# Tuning a helical minibinder against a DUF4258 domain-containing protein

This site poses a mixed chemical problem: hydrophobic and aromatic side chains on the target's strands lie among arginines and histidines. A binder must cover the greasy surface while accommodating the polar, largely positive groups around it.

The target was a DUF4258 domain-containing protein from Vogesella sp. EB, possibly a single domain of it: MIISSPHALANHPLVPHAWQRMQQRGIPPELVEQVLRYGRVIYARGLQFRVIGRKEVDFFASRGINLRAAEGVHVLVQADGSVLTTYRNHNLRAIRPCKRKHAMHH

The starting design was a 67-residue minibinder: MELSDEKIYLVLFAAAYFYQNGDKERARRLLRGLSPRERRIAKRLFREMDPEDKEDMAELFEEVFLQ

Predicted complex (target, then binder):
Amino acid sequence: MIISSPHALANHPLVPHAWQRMQQRGIPPELVEQVLRYGRVIYARGLQFRVIGRKEVDFFASRGINLRAAEGVHVLVQADGSVLTTYRNHNLRAIRPCKRKHAMHH
Amino acid sequence: MELSDEKIYLVLFAAAYFYQNGDKERARRLLRGLSPRERRIAKRLFREMDPEDKEDMAELFEEVFLQ
């Protein structure tokens, strides 16, 4: 039996630019779904982002969910829930919190 | 309140999106609203970006921060 649940992309449609950036940056749709579902929500300057960083990868790994492929992927989400664009950040210094304080307990 | 390095990085990518998708003034406001400290960090982050990401925002960055 397959248990159906809404795909994160069904609740967060991608605008045409986001589809183009996924292709250009080699970000498969399932990674964007992971970021939308499991990513940390960040607000800055009236904008919403969702990001999977090392903390999220480690936290979910202890729960049997492998997010390693999505590490560094983030999305810009509009107020209506649509995804405007997506990025992959190879420089972890640029996306880490100012100081790494504590790893999550596991 | 001043933005963390992570938030500055995210704001740069959002500005690139708006600049390329018809809201150039919003992109300019996002960058011009950065404090002097935040601008220094933004310049460092820009230098460290992958070439593809630099290309996305180079014109905006030069317009706002450089001559």

Nothing here was made or assayed, so structures and outcomes alike are computed. Every substitution was in the binder, and each trial was compared with the parent, the best design up to that point.

## Trial 1: L3Y/G33Q

With L3Y/G33Q, predicted binding was essentially unchanged, and the parent was kept. L3, in the N-terminal loop, had rested against target R45, which G33 in helix 2 only grazed. Neither replacement held a contact, suggesting that these contacts were dispensable.

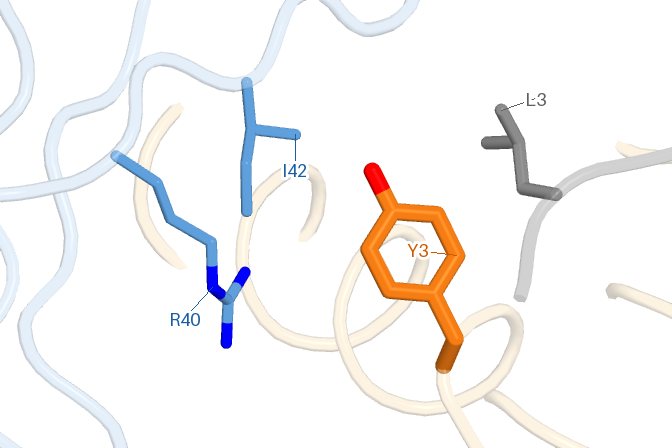
L3Y near target R40 and I42, with the old binder overlaid on the new pose; the old side chain is gray, the new one orange and target residues blue. The close-ups each come from a single predicted structure, whose polar contacts are dashed; the discussion ignores those that don't recur across predictions.

## Trial 2: Y17M

Y17M was expected to hurt badly and was dropped. The helix 1 tyrosine had lain against target H17, L76, L84 and T85. Methionine only brushed T85, and binder A14 lost target L76. It probably gave up the ring's packing without supplying anything in return.

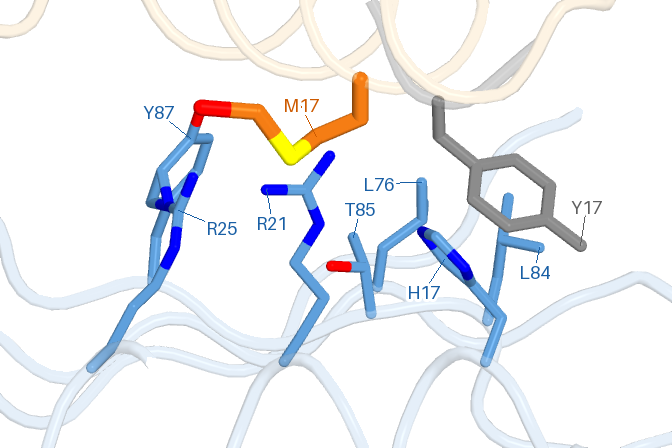
Y17M among target H17, R21, R25, L76, L84, T85 and Y87.

## Trial 3: E38V/D56R

E38V/D56R was computed to be strongly unfavorable. E38 in helix 3 had formed a salt bridge with target R45, and D56 in helix 4 with target R21 and R25. The variant could not be placed reliably. Removing both acids and pointing an arginine toward arginines plausibly spoiled the charge match, though neither substitution was isolated.

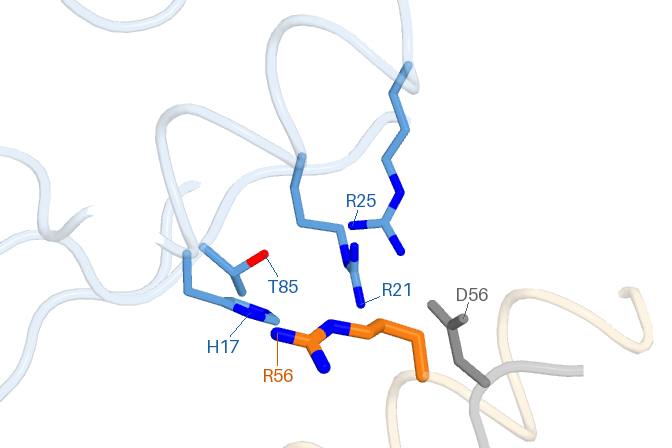
D56R with target H17, R21, R25 and T85.

## Trial 4: P51E

P51E left predicted binding about the same. Neither proline nor glutamate at this helix 4 position engaged the target consistently, and the starting design remained the parent.

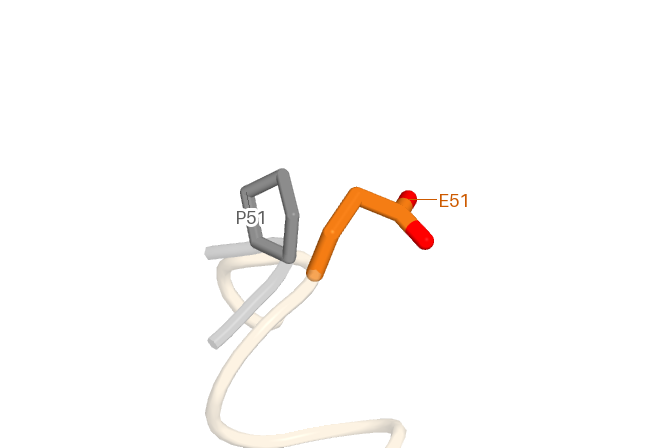
P51E, with no target residue near enough to draw.

## Trial 5: K7M/G33E

Predicted binding was reduced by K7M/G33E. In helix 1, K7 had touched target I42 and A44, whereas methionine met I42 and F49. E33, like glycine, only skimmed target R45. The binder shifted, and despite some new contacts, its E6 lost a salt bridge to target R40 and its L10 left target I42.

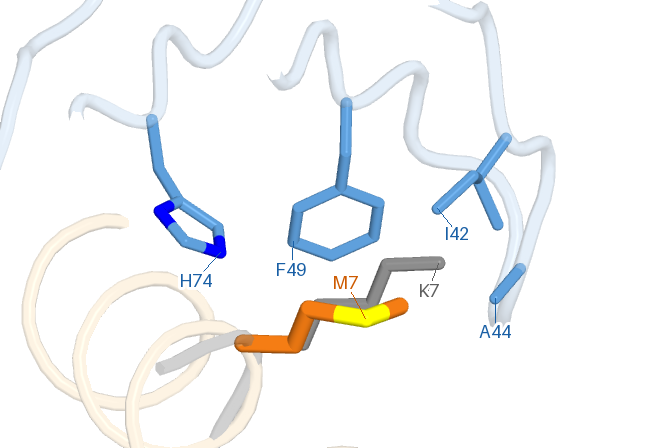
K7M with target I42, A44, F49 and H74, the old binder overlaid on the new pose.

## Trial 6: Y9V/F18Y

Y9V/F18Y, both in helix 1, was expected to hurt. Position 9 traded target N89 and I95 for Y87 and L92. Position 18 left target L47 for L84 and a hydrogen bond to Q78. The binder again shifted, losing the same E6 and L10 contacts, which the new ones apparently did not repay.

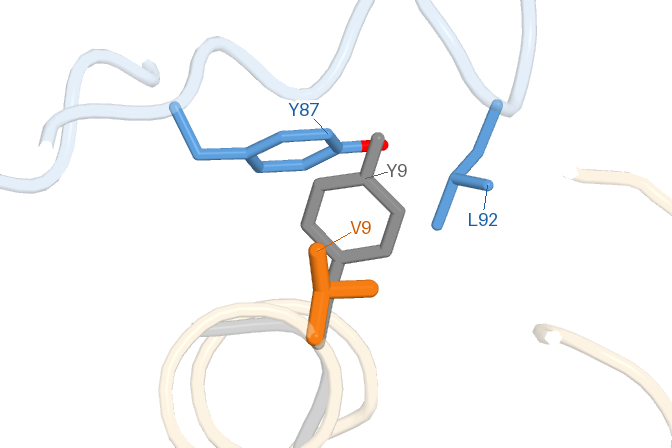
Y9V with target Y87 and L92, the old binder overlaid on the new pose.

## Trial 7: L3V/A14V

For L3V/A14V, predicted binding was sharply reduced, and no dependable pose emerged. L3 had touched target R45, while A14 in helix 1 sat against target F49 and L76. A branched valine may have crowded that close fit, but L3V could also have contributed.

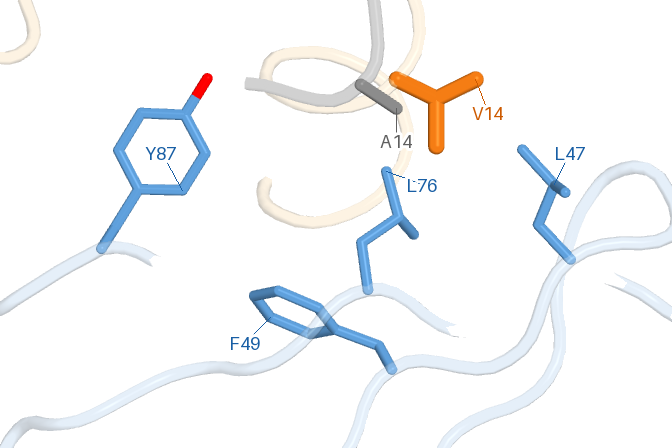
A14V with target L47, F49, L76 and Y87.

## Trial 8: F13W/D50N

F13W/D50N was computed to be unfavorable. In helix 1, tryptophan kept the phenylalanine's contact with target Y87 and added R25. However, loop residue D50 had hydrogen-bonded to target H90, and asparagine held no contact. Binder Y17 also lost target L76. Either substitution could have been responsible.

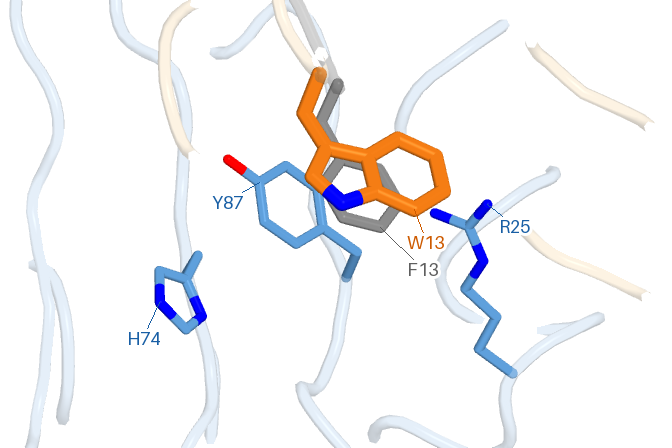
F13W with target R25, H74 and Y87.

## Trial 9: L45F

L45F made no real difference to predicted binding and was not kept. This helix 3 position moved from target A94 to I95, apparently exchanging one hydrophobic contact for a comparable one.

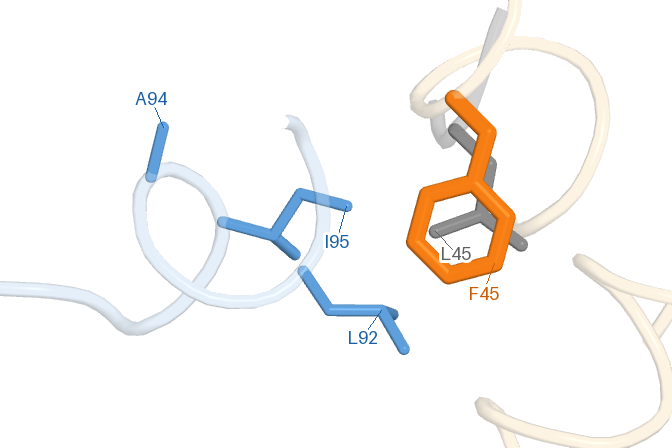
L45F with target L92, A94 and I95.

## Trial 10: A27G/P51E

A27G/P51E was computed to be roughly neutral, so the parent stayed. Neither position, in helices 2 and 4, held the target before or after. Elsewhere, binder D5 gained target I95, while binder Y17 lost target L76 and Q20 lost its hydrogen bond to target R21.

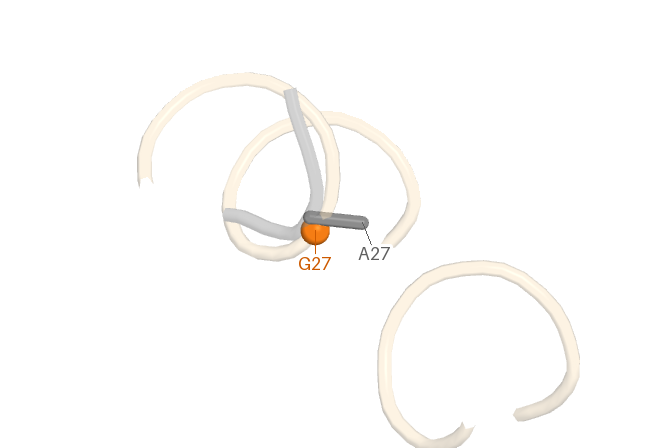
A27G, with no target residue within drawing range.

## Trial 11: E6K/L10M

E6K/L10M, both in helix 1, was expected to help and became the parent. Methionine retained the leucine's contacts with target I42, F49 and H74, though not V51. Lysine gave up the salt bridge to target R40 and only grazed I42, V51 and H74. Binder A14 moved from target F49 and L76 to L47. Flexible methionine may have fitted better, but the contacts did not clearly explain the gain, and neither substitution was tried alone.

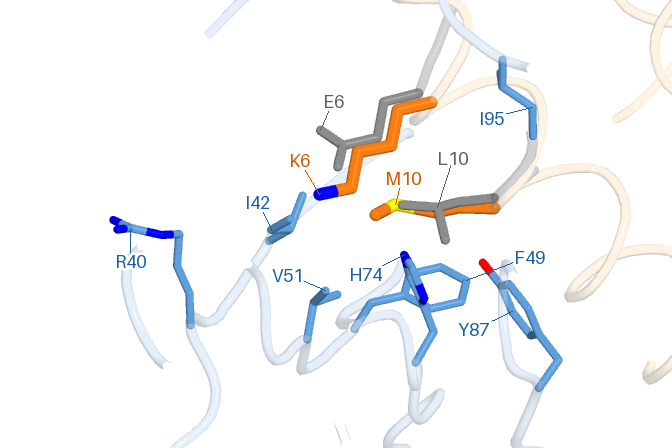
L10M and E6K with target R40, I42, F49, V51, H74, Y87 and I95.

## Trial 12: K7S/M10V

Predicted binding was greatly reduced with K7S/M10V. Serine barely reached target I42 and A44, where lysine had packed against A44. Valine kept target F49 but lost I42 and H74, and binder N21 lost its hydrogen bond to target H17. Shortening both side chains probably left the strand surface poorly covered.

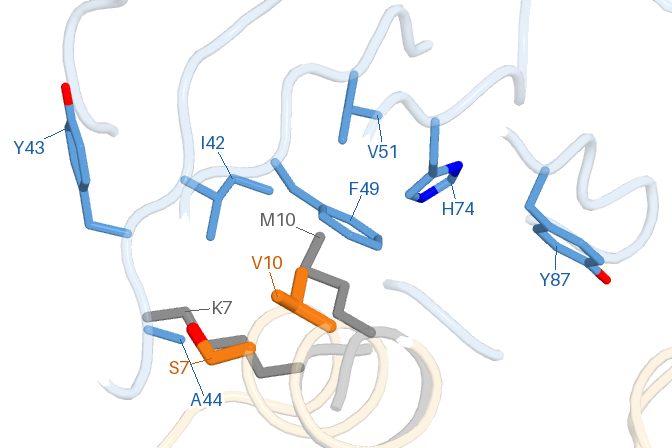
M10V and K7S with target I42, Y43, A44, F49, V51, H74 and Y87.

## Trial 13: L3V/M10I

L3V/M10I was computed to be very unfavorable. V3 lost target R45, and isoleucine, like valine before it, reached only target F49. This suggested that branching next to the backbone suits position 10 poorly, although each of those variants carried another substitution.

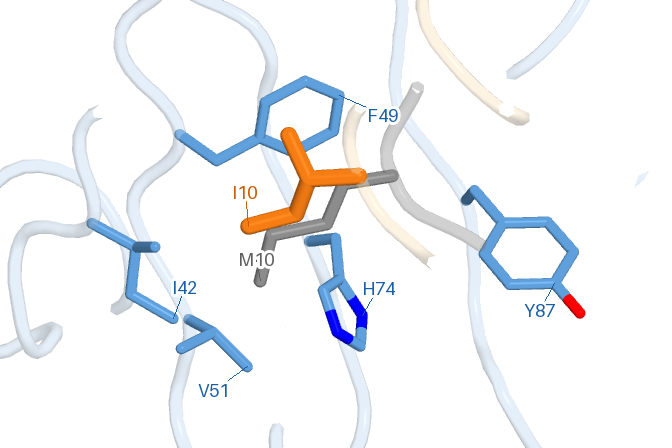
M10I with target I42, F49, V51, H74 and Y87.

## Trial 14: F18S

F18S was expected to hurt severely. In the parent, the ring had covered target L47 and L84, and with serine no reliable pose was found. A small polar group presumably could not replace that hydrophobic packing.

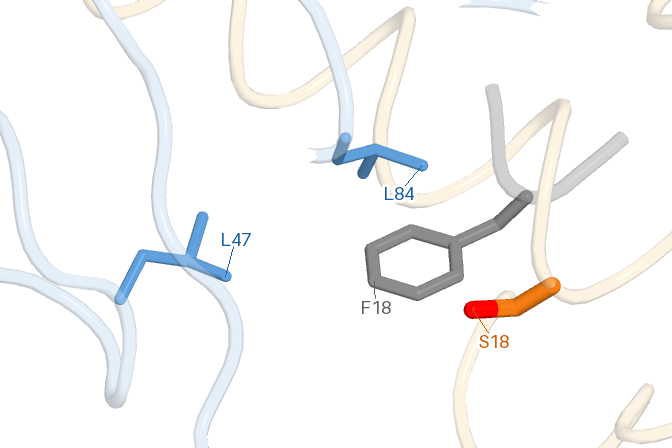
F18S with target L47 and L84.

## Trial 15: Y9H

Y9H improved predicted binding and was carried forward, joining E6K/L10M in the parent. Histidine packed against target Y87 and N89 just as tyrosine had, and the backbone of binder G33 gained a hydrogen bond to target R45. The smaller ring may have let the binder settle differently, but its own contacts did not explain the gain.

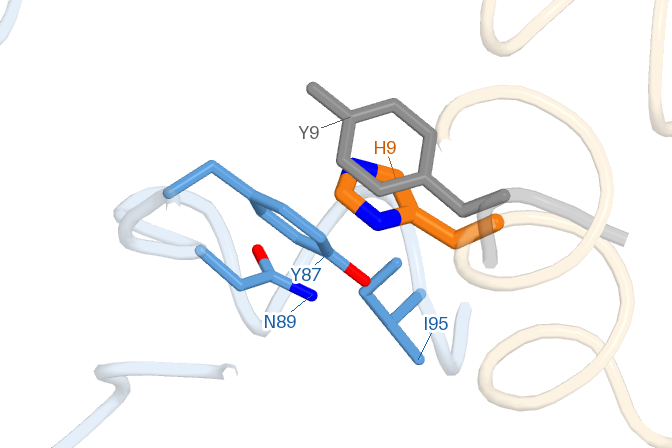
Y9H with target Y87, N89 and I95.

## Trial 16: V11I/Y17D

V11I/Y17D left predicted binding about level and was not adopted. In helix 1, isoleucine packed against target A44 and R45, where valine had only brushed R45 and L47. Aspartate lost the tyrosine's contact with target L84 but hydrogen-bonded to target H17 and T85 and formed salt bridges with R21 and R25. Binder Q20 and N21 lost their hydrogen bonds, so gains and losses may have canceled.

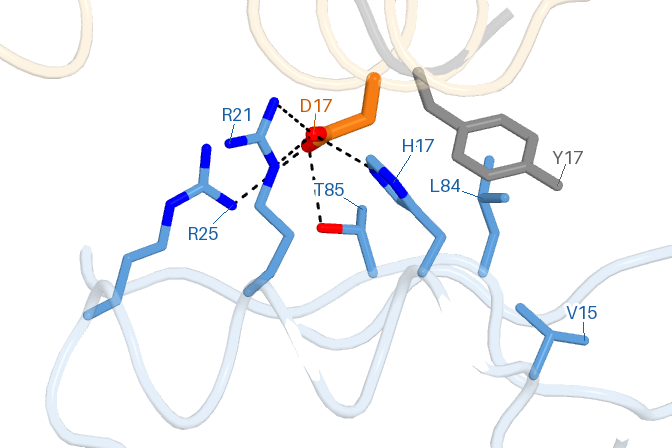
Y17D with target V15, H17, R21, R25, L84 and T85.

## Trial 17: F18S

F18S, now on the parent carrying H9, was computed to be highly unfavorable. Serine held neither target L47 nor L84. The binder shifted, pulling its H9 off target N89 and its M10 off target I42, which suggested that F18 helped seat the whole helix.

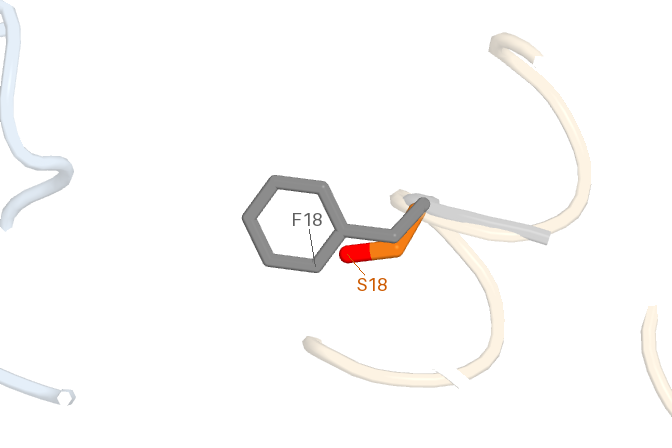
F18S, with the old binder overlaid on the new pose and no target residue close enough to show.

## Trial 18: Y17D

With Y17D alone, predicted binding was effectively unchanged, and the parent stood. Aspartate again hydrogen-bonded to target H17 and T85 and paired with R21 and R25, while binder Q20 lost target R21. These polar contacts apparently made up for the ring's packing, as methionine had not on the starting design.

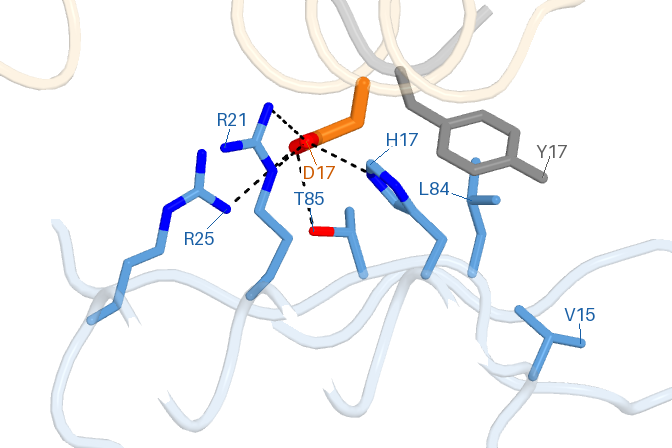
Y17D alongside target V15, H17, R21, R25, L84 and T85.

## The best design and what the target wants

The best design was E6K/Y9H/L10M, with a confidently modelled interface and better predicted binding than the start: MELSDKKIHMVLFAAAYFYQNGDKERARRLLRGLSPRERRIAKRLFREMDPEDKEDMAELFEEVFLQ

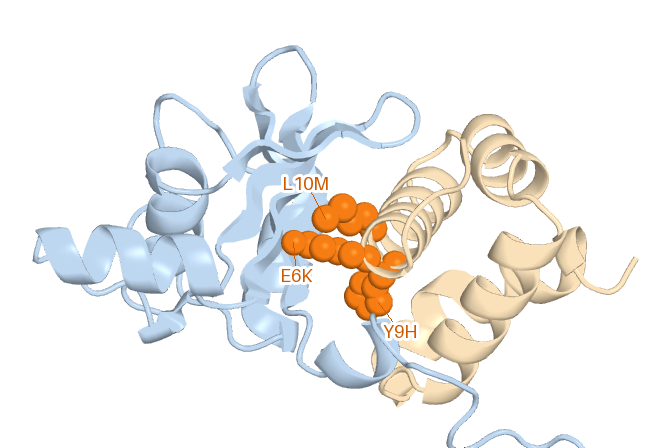
The final complex, with the target pale blue, the binder pale orange and side chains that differ from the start as orange spheres.

Helix 1 carried most of the interface. The predictions favored methionine or leucine at binder position 10, reaching target I42, F49 and H74, and a large hydrophobic ring at 18, over target L47 and L84. Histidine was preferred to tyrosine at 9, beside target Y87 and N89. Position 17 accepted either tyrosine for packing or aspartate for hydrogen bonds and salt bridges. The best design also kept F13 against target Y87 and a small A14 against target L47.

Around that core, binder E38 paired with target R45, and D53 and D56 with the target's R21 and R25 patch. Charge matching was not required everywhere, since binder K6 was tolerated near target R40.

The predictions argued most clearly against serine at binder position 18 and methionine at 17. With less certainty, because the substitutions came in pairs, they also disfavored valine or isoleucine at 10, valine at 3 or 14, and replacing the acids at 38 and 56.